Biochemist: The target is a VOC domain-containing protein: MKTRCFDHIDLRVKNMEVARTFYAKFLPQLGFVHEKLGDDFHTFYSAGGDKPSEFFGFTQDRHHRPNGTRIAFWADTRDEVDRIAKLVRDAGGKTLEGPEVCADYSPGYYAFFFEDPDGNKLEICCRESPIIAKRTNFGEEFGNE

The starting antibody Fv, numbered sequentially along each chain, is: VH: EVQLVESGGGLIQPGGSLRLSCVVSGFTVSSYRMSWIRQAPGKGLEWVSVIRVFGETFYADSVKGRFTISRDSSQNTLYLQMNSLRAEDTAVYYCARTARSFDAWGQGTLVTVSS VL: DIQMTQSPSPLSASVGDRVTITCQASQDVYYDLNWYQQKPGKAPKLLIHDANKLQAGVPSRFSGSGSGTDFTFTISSLQPEDIATYYCQQSYSMPLTFGGGTKVEIK

In silico complex, binder last:
Amino acid sequence: MKTRCFDHIDLRVKNMEVARTFYAKFLPQLGFVHEKLGDDFHTFYSAGGDKPSEFFGFTQDRHHRPNGTRIAFWADTRDEVDRIAKLVRDAGGKTLEGPEVCADYSPGYYAFFFEDPDGNKLEICCRESPIIAKRTNFGEEFGNE
Amino acid sequence: EVQLVESGGGLIQPGGSLRLSCVVSGFTVSSYRMSWIRQAPGKGLEWVSVIRVFGETFYADSVKGRFTISRDSSQNTLYLQMNSLRAEDTAVYYCARTARSFDAWGQGTLVTVSS
Amino acid sequence: DIQMTQSPSPLSASVGDRVTITCQASQDVYYDLNWYQQKPGKAPKLLIHDANKLQAGVPSRFSGSGSGTDFTFTISSLQPEDIATYYCQQSYSMPLTFGGGTKVEIK
């Protein structure tokens, strides 16, 4: 039996404009292509607007103190993890680990761990193994040797 | 510029305890995964333990329950507490910075467990 | 546990020879395989990561290839300073495991 996906995240941030600027650099690349602007609550959400539609949102709390909670986004490939990691670093996110294989979690687990401007802990992970045999066989079958 | 220096090895009787230290420079110990790898005399390399940036720890089955990896960011030092030592724990112990691979190593400290 | 089997061991070759070391994993490790050099009395040194990517500062005569379960490490022209034991290591699954090592000697 599959789980139902999460409906949304309501993350605490110290400064809405700082958070919005940071998350705008990569959330659209994860499918959150629309924004609903707000002073007290801001959201990034998916295209189409179906109900229920998952969203990633922020509530401003100037006294926010992050804890050990980590939110992980799903990526389909290791290349996608690498691409998002570059966007996060260019946006000023703090790199905690990776991108790298995290064998200690599970075989072939590939992830990048970071913090937003307020120290909220985030992750992009790929749990699907790389397709190696197809690439090797494809190269041999169509190789320009 | 990146350096890792192990210390605390020596001769100990079976059942004894030792604490190894690894002082790092050129990077912050808490900013990378840090590992212990050991090499018995004349033998190959064996991974022992890792501590992640978040403080999570993992151990080889051969040392689980007896060894504890830890770190102190204020002293930029990695530790390995080794309890209930056995003859088969005799090895040179290396600390290593772990990223995609073990990309920086110390020179090792020898632990000899013998009666 | 994923066992890593290296061959040959030991290996004797002349300066200038092409040296090839193989590493076989007991299970698919994709490209998550590394190669280290250990000179006598010294710590291991990373040469190649992710099967075929040369670590910065490592001479180009060293190379790696392969994926899945079968990997090859090559020294294109053996130099006197390449006398060492070479280890493969998989990073795919815990516990992280090393091959038994290949001692390369000058004939």
């Amino acid at each position: 039996m599959k789980t139902r996906c999460f409906d949304h995240i309501d993350l605490r941030v110290k400064n809405m404009e700082v958070a919005r600027t940071f998350y705008a650099k990569f959330l659209p690349q994860l499918g959150f292509v629309h924004e609903k602007l707000g002073d007290d609550f801001h959201t990034f959400y998916s295209a189409g607007g179906d109900k229920p539609s998952e969203f990633f949102g922020f509530t401003q709390d100037r006294h926010h103190r992050p804890n050990g909670t980590r939110i992980a986004f799903w990526a389909d490939t290791r290349d996608e993890v690498d691409r998002i990691a570059k966007l996060v670093r260019d946006a000023g996110g703090k790199t905690l680990e990776g991108p790298e294989v995290c064998a200690d979690y599970s075989p072939g687990y590939y992830a990048f761990f970071f913090e937003d401007p307020d120290g909220n802990k985030l992750e992009i992970c790929c749990r699907e193994s790389p397709i190696i045999a197809k690439r090797t066989n494809f190269g041999e079958e169509f190789g320009n040797e | 510029e990146v350096q890792l220096v192990e210390s605390g090895g020596g001769l100990i009787q079976p059942g004894g305890s030792l604490r190894l230290s690894c002082v790092v420079s050129g990077f912050t110990v808490s900013s990378y995964r840090m590992s212990w790898i050991r090499q018995a005399p004349g033998k190959g390399l064996e991974w022992v333990s890792v501590i992640r940036v978040f403080g999570e720890t993992f151990y080889a089955d051969s040392v689980k329950g007896r060894f504890t990896i830890s770190r102190d960011s204020s002293q930029n030092t990695l530790y390995l507490q080794m309890n209930s030592l056995r003859a088969e724990d005799t090895a040179v112990y290396y600390c290593a910075r772990t990223a995609r691979s073990f990309d920086a190593w110390g020179q090792g400290t020898l632990v000899t467990v013998s009666s | 546990d994923i066992q890593m089997t290296q061959s040959p061991s030991p290996l004797s070759a002349s300066v200038g020879d092409r040296v090839t070391i193989t590493c076989q994993a007991s299970q698919d490790v994709y490209y998550d395989l590394n190669w280290y050099q250990q000179k006598p009395g010294k710590a291991p040194k990373l040469l190649i990561h992710d099967a075929n990517k040369l670590q910065a500062g490592v001479p180009s005569r060293f190379s790696g290839s392969g994926s899945g379960t079968d990997f090859t490490f090559t020294i294109s022209s053996l130099q006197p300073e390449d006398i060492a034991t070479y280890y493969c290591q998989q990073s795919y699954s815990m516990p992280l495991t090393f091959g038994g090592g290949t001692k390369v000697e000058i004939k």

Structural biologist: However plausible, all structures and binding effects here are computed rather than measured.

Biochemist: What happens with HC arginine 33 to tyrosine and LC tyrosine 31 to leucine?

Structural biologist: HC Arg33, in CDR-H1, forms salt bridges with target Glu97, Glu100 and Asp104; LC Tyr31, in CDR-L1, rests on target Ile132. The variant ranks far worse, with no reliable placement. Losing a positive charge among those acids is a plausible cause.

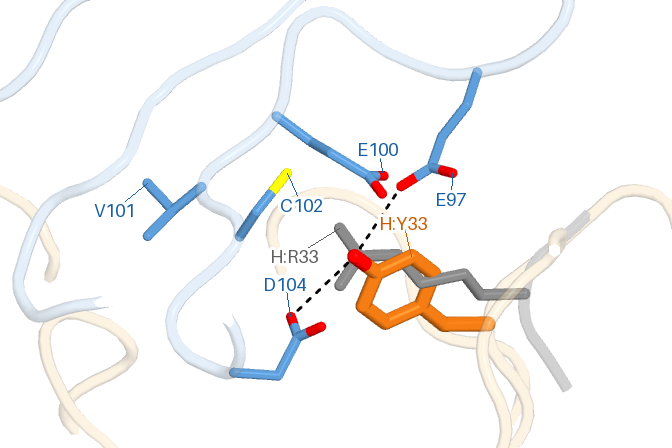
HC arginine 33 (gray) to tyrosine (orange), with target Glu97, Glu100 and Asp104 (blue). These views use one predicted model apiece and draw its polar contacts as dashes; a bond that most other predictions lack is treated as absent in the text.

Biochemist: LC tyrosine 30 to glutamine, with LC serine 93 to glycine?

Structural biologist: Tyr30 contacts target Ser129 and Pro130, and Ser93, in CDR-L3, meets target Pro107. The ranking hardly moves. Gln30 hydrogen-bonds to target Arg78, perhaps offsetting lost packing, while Gly93 only grazes the surface.

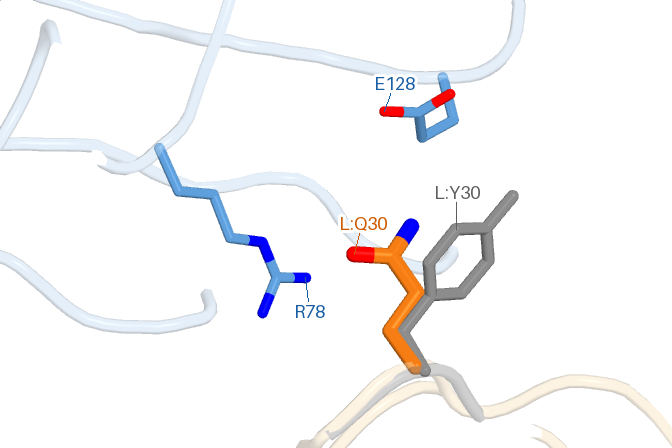
LC tyrosine 30 to glutamine, superimposed, with target Arg78 and Glu128.

Biochemist: HC arginine 100 to glutamine and LC tyrosine 92 to serine?

Structural biologist: Arg100, in CDR-H3, pairs with target Asp82 and hydrogen-bonds to target Pro99 and Tyr110. Tyr92 lies against target Pro107 and Gly108. Predicted binding is much weaker, and the docking is uncertain. Losing either the charge or the ring could be responsible.

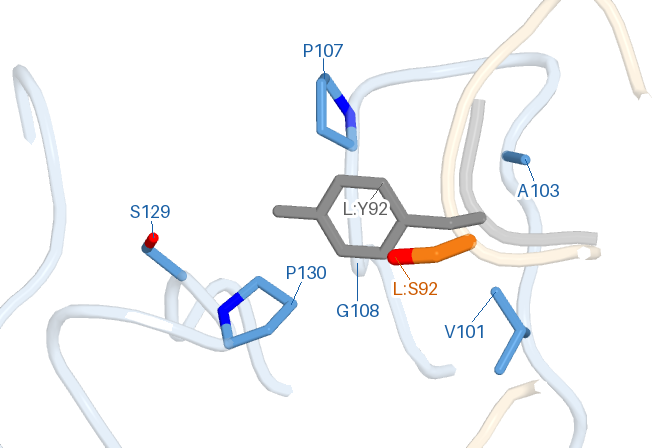
LC tyrosine 92 to serine, with target Pro107, Gly108 and Ser129.

Biochemist: What about HC arginine 100 to leucine with LC tyrosine 31 to aspartate?

Structural biologist: These residues contact target Asp82 and Ile132, respectively. The calculation strongly disfavors the variant and cannot place it convincingly. Leucine offers none of arginine's polar bonds, though the added aspartate may also hurt.

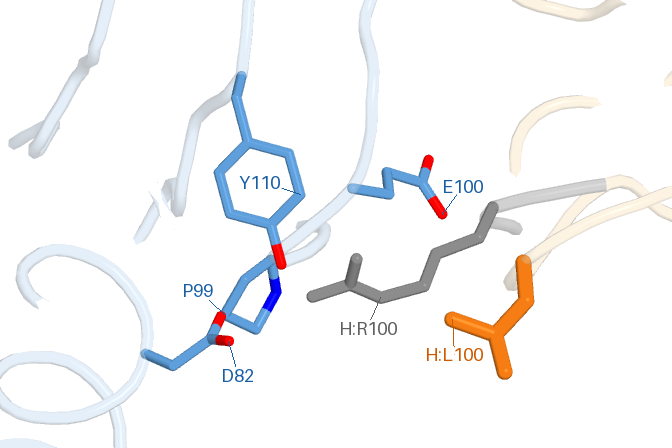
HC arginine 100 to leucine, with target Asp82, Pro99 and Tyr110.

Biochemist: LC tyrosine 31 to lysine and LC methionine 94 to lysine?

Structural biologist: Tyr31 has its contact with target Ile132; Met94 covers target Ala103 and Asp104. This ranks about level with the running best. Lys31 finds no lasting partner and Lys94 leans on Asp104, so the Ile132 contact seems dispensable.

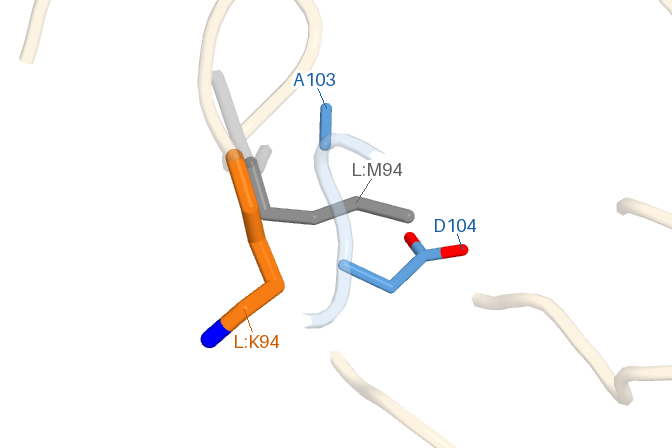
LC methionine 94 to lysine, with target Ala103 and Asp104.

Biochemist: HC arginine 52 to lysine, alongside LC tyrosine 92 to leucine?

Structural biologist: Arg52, in CDR-H2, bridges target Glu97 and Asp104 and hydrogen-bonds to target Tyr105; Tyr92 sits on target Pro107 and Gly108. The pair underperforms badly in silico, leaving no trustworthy pose. Lysine keeps the charge, so hydrogen-bond geometry or the missing tyrosine ring may matter.

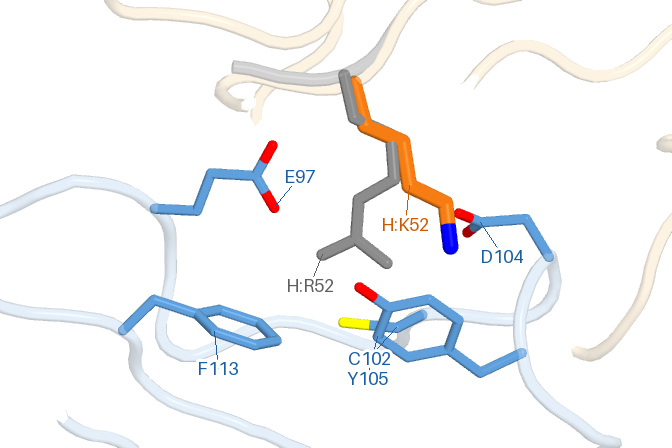
HC arginine 52 to lysine, superimposed, with target Glu97, Asp104 and Tyr105.

Biochemist: HC arginine 33 to tyrosine with HC phenylalanine 54 to aspartate?

Structural biologist: Arg33 engages the target's acidic loop, and Phe54 nestles against target Arg70, Leu96 and Phe113. It ranks far worse, without a dependable pose. Both charge pairing and hydrophobic packing probably suffer.

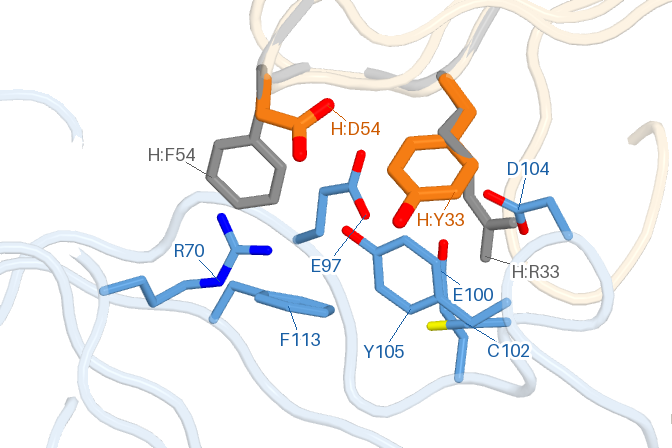
HC arginine 33 to tyrosine and phenylalanine 54 to aspartate, superimposed, with target Arg70, Glu97, Asp104 and Phe113.

Biochemist: And HC arginine 33 to serine with HC phenylalanine 54 to tyrosine?

Structural biologist: The same contacts are at stake. Modelled binding is far weaker and the arrangement unresolved. A ring remains at 54, which points toward the lost arginine, although tyrosine's hydroxyl could also fit poorly.

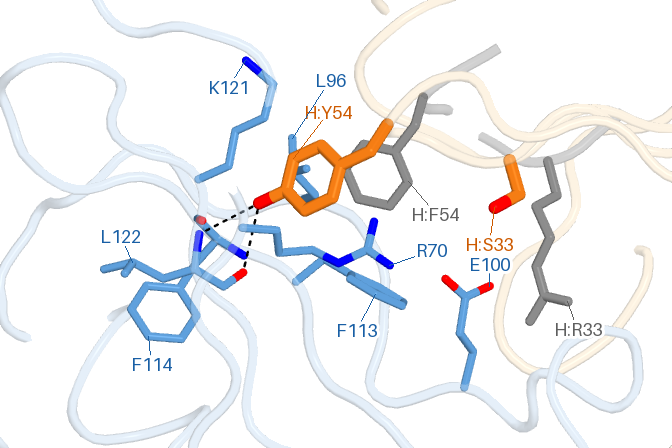
HC phenylalanine 54 to tyrosine and arginine 33 to serine, with target Arg70, Leu96, Glu100 and Phe113.

Biochemist: HC alanine 99 to valine and LC aspartate 32 to serine?

Structural biologist: Ala99 just brushes target Glu100, while Asp32 forms a salt bridge with target Arg78. The variant is heavily disfavored by the calculation, and no clear pose emerges. Removing that charge pair may explain it, or branched valine may crowd CDR-H3.

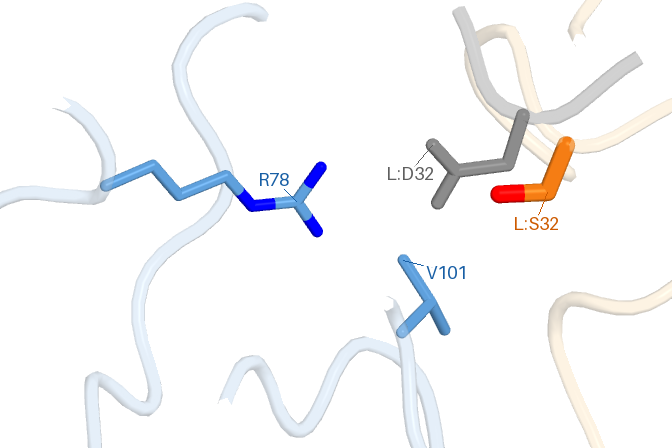
LC aspartate 32 to serine, with target Arg78 and Val101.

Biochemist: HC arginine 33 to lysine, plus HC arginine 52 to isoleucine?

Structural biologist: Both arginines pair with target Glu97 and Asp104. This ranks much worse, with its position on the target unclear. One lysine probably cannot replace two guanidinium groups, each able to donate hydrogen bonds in several directions.

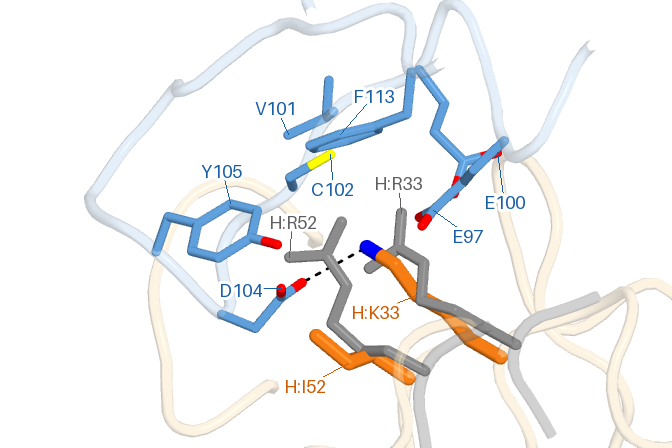
HC arginine 33 to lysine and arginine 52 to isoleucine, with target Glu97, Glu100, Asp104 and Tyr105.

Biochemist: HC alanine 99 to asparagine with LC tyrosine 31 to lysine?

Structural biologist: Ala99 skims target Glu100, and Tyr31 touches target Ile132. The variant outperforms the starting design in silico and becomes the running best, carrying both mutations forward. The pose shifts, and HC Arg100 gains a backbone hydrogen bond to Glu100. Asn99 still makes little contact and Lys31 none that persists, so the benefit may be indirect.

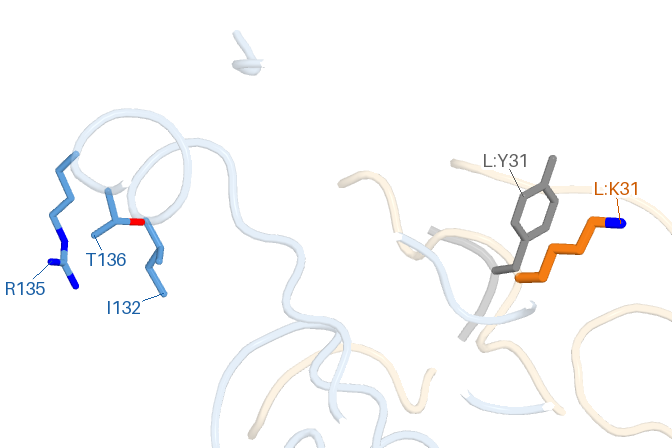
LC tyrosine 31 to lysine, with target Ile132, Arg135 and Thr136.

Biochemist: HC phenylalanine 58 to asparagine and LC serine 93 to alanine?

Structural biologist: Phe58 rests on target Asp104, and Ser93 on target Pro107. Predicted binding is essentially unchanged, so neither mutation is kept. Ala93 retains its contact, Asn58 hardly reaches Asp104, and HC Arg33 exchanges its Asp104 bridge for contact with target Cys102. Both mutated positions appear fairly tolerant.

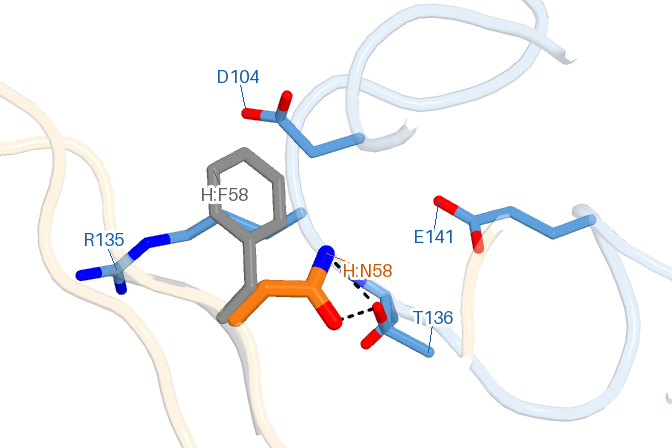
HC phenylalanine 58 to asparagine, superimposed, with target Asp104, Arg135 and Glu141.

Biochemist: HC arginine 52 to histidine with LC serine 91 to isoleucine?

Structural biologist: Arg52 bridges target Glu97 and Asp104; Ser91 scarcely reaches target Val101 and Ala103. The calculation favors this variant, and both mutations join the running best. In a shifted pose, His52 hydrogen-bonds to both acids and Ile91 packs against Val101, though HC Arg33 loses its Glu97 bridge. Preserved polar bonds plus new hydrophobic contact may explain the gain, but neither mutation is isolated.

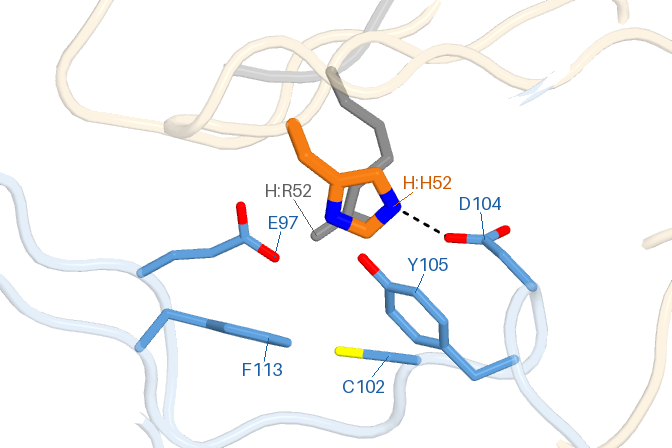
HC arginine 52 to histidine, with target Glu97, Asp104 and Tyr105.

Biochemist: HC phenylalanine 54 to asparagine and LC serine 93 to threonine?

Structural biologist: Phe54 now lies among target Arg70, Thr95, Phe113, Phe114, Glu115 and Lys121; Ser93 meets target Pro107. The ranking is far worse. Thr93 keeps its contact, but Asn54 only hydrogen-bonds to target Tyr105, and HC Val53 loses its backbone bond to target Glu97. The vacated ring site is the likelier cause.

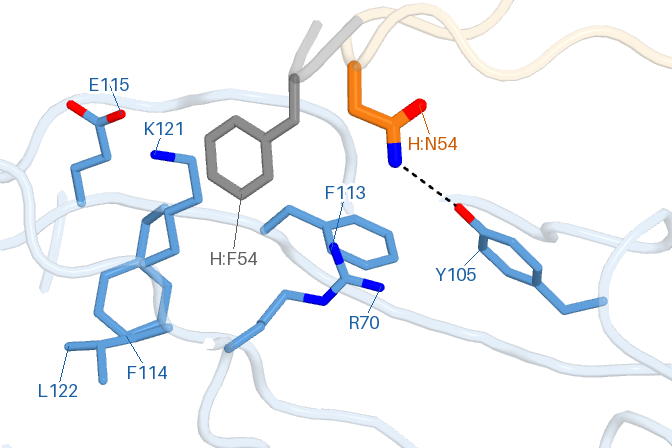
HC phenylalanine 54 to asparagine, with target Arg70, Tyr105, Phe113 and Lys121.

Biochemist: What if HC phenylalanine 54 to asparagine comes with HC phenylalanine 58 to tryptophan?

Structural biologist: Phe54 fills that same site, and Phe58 contacts target Asp104 and Tyr105. Computed binding is much weaker. The pose moves, Asn54 makes only glancing contacts, and Trp58 retains just Asp104. A small amide again seems a poor substitute for the ring at 54.

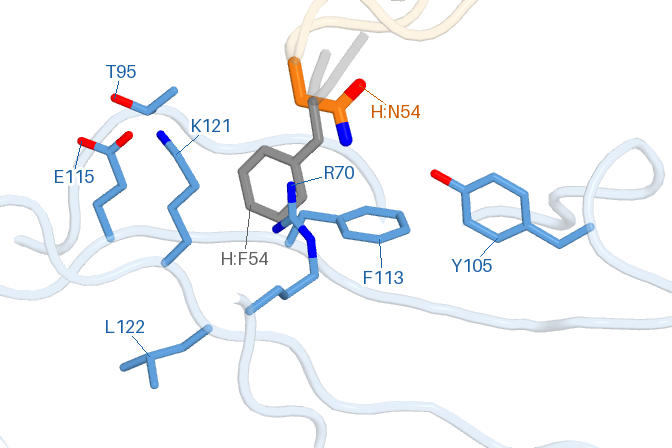
HC phenylalanine 54 to asparagine, with target Arg70, Thr95, Tyr105 and Phe113.

Biochemist: HC arginine 33 to leucine and LC isoleucine 91 to lysine?

Structural biologist: Arg33 pairs with target Glu100 and Asp104, while Ile91 contacts target Val101. The variant falls far below the running best in silico, with no credible docking. It plausibly mismatches both sites, putting a hydrocarbon among acids and a charge beside valine.

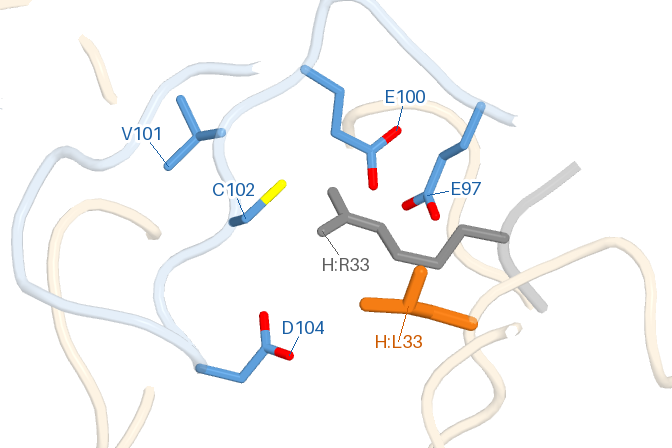
HC arginine 33 to leucine, with target Glu100, Val101 and Asp104.

Biochemist: HC glutamate 56 to glutamine with LC tyrosine 30 to tryptophan?

Structural biologist: Glu56 forms a salt bridge with target Arg70 and a hydrogen bond with target Tyr105; Tyr30 now leans on target Arg78. This ranks far worse. Gln56 keeps only the hydrogen bond, and Trp30 contacts target Glu128 instead. Either the lost charge or the bulkier ring could be responsible.

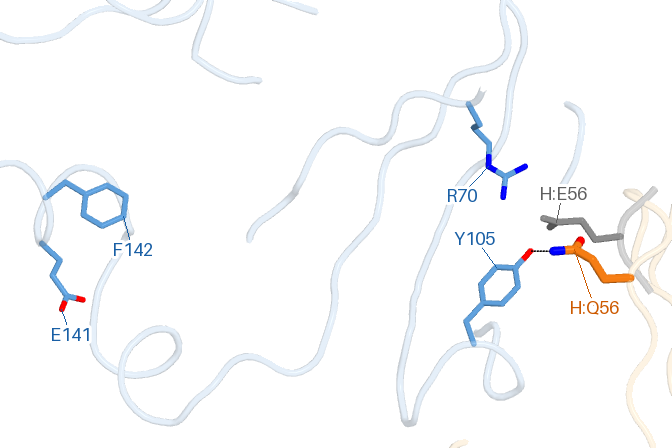
HC glutamate 56 to glutamine, with target Arg70 and Tyr105.

Biochemist: Which design is best overall?

Structural biologist: The one with HC His52 and Asn99 and LC Lys31 and Ile91. It ranks far better than the start, with moderate confidence in its predicted interface: VH: EVQLVESGGGLIQPGGSLRLSCVVSGFTVSSYRMSWIRQAPGKGLEWVSVIHVFGETFYADSVKGRFTISRDSSQNTLYLQMNSLRAEDTAVYYCARTNRSFDAWGQGTLVTVSS VL: DIQMTQSPSPLSASVGDRVTITCQASQDVYKDLNWYQQKPGKAPKLLIHDANKLQAGVPSRFSGSGSGTDFTFTISSLQPEDIATYYCQQIYSMPLTFGGGTKVEIK

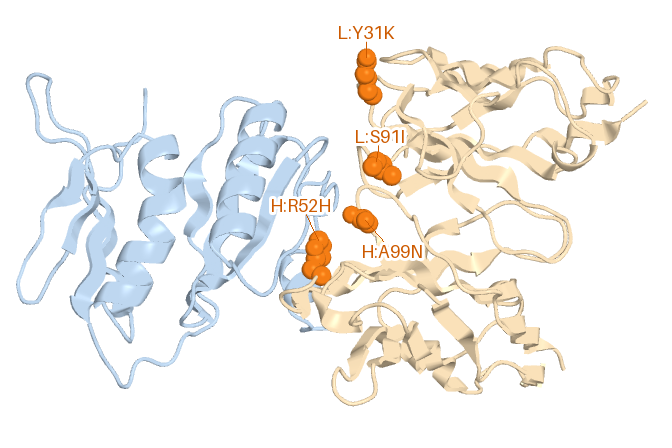
The final complex, with target pale blue, binder pale orange and mutated side chains as orange spheres.

Biochemist: What does this target want from a binder?

Structural biologist: Mutations always come in pairs, so individual preferences are inferred. The predictions favor hydrogen-bond donors facing the target's acidic loop of Glu97, Glu100 and Asp104: arginine at HC 33, histidine or arginine at HC 52, and arginine at HC 100, which also reaches target Tyr110. They favor acids at HC 56 and LC 32, opposite target Arg70 and Arg78. For packing, they prefer phenylalanine at HC 54 against target Phe113, tyrosine at LC 92 over target Pro107 and Gly108, and isoleucine at LC 91 against target Val101.

HC 58 and LC 30, 31, 93 and 94 accept some substitutions. The calculations argue against replacing HC Arg33 or Arg100, neutralizing the binder's two paired acids, or giving up the rings at HC 54 and LC 92.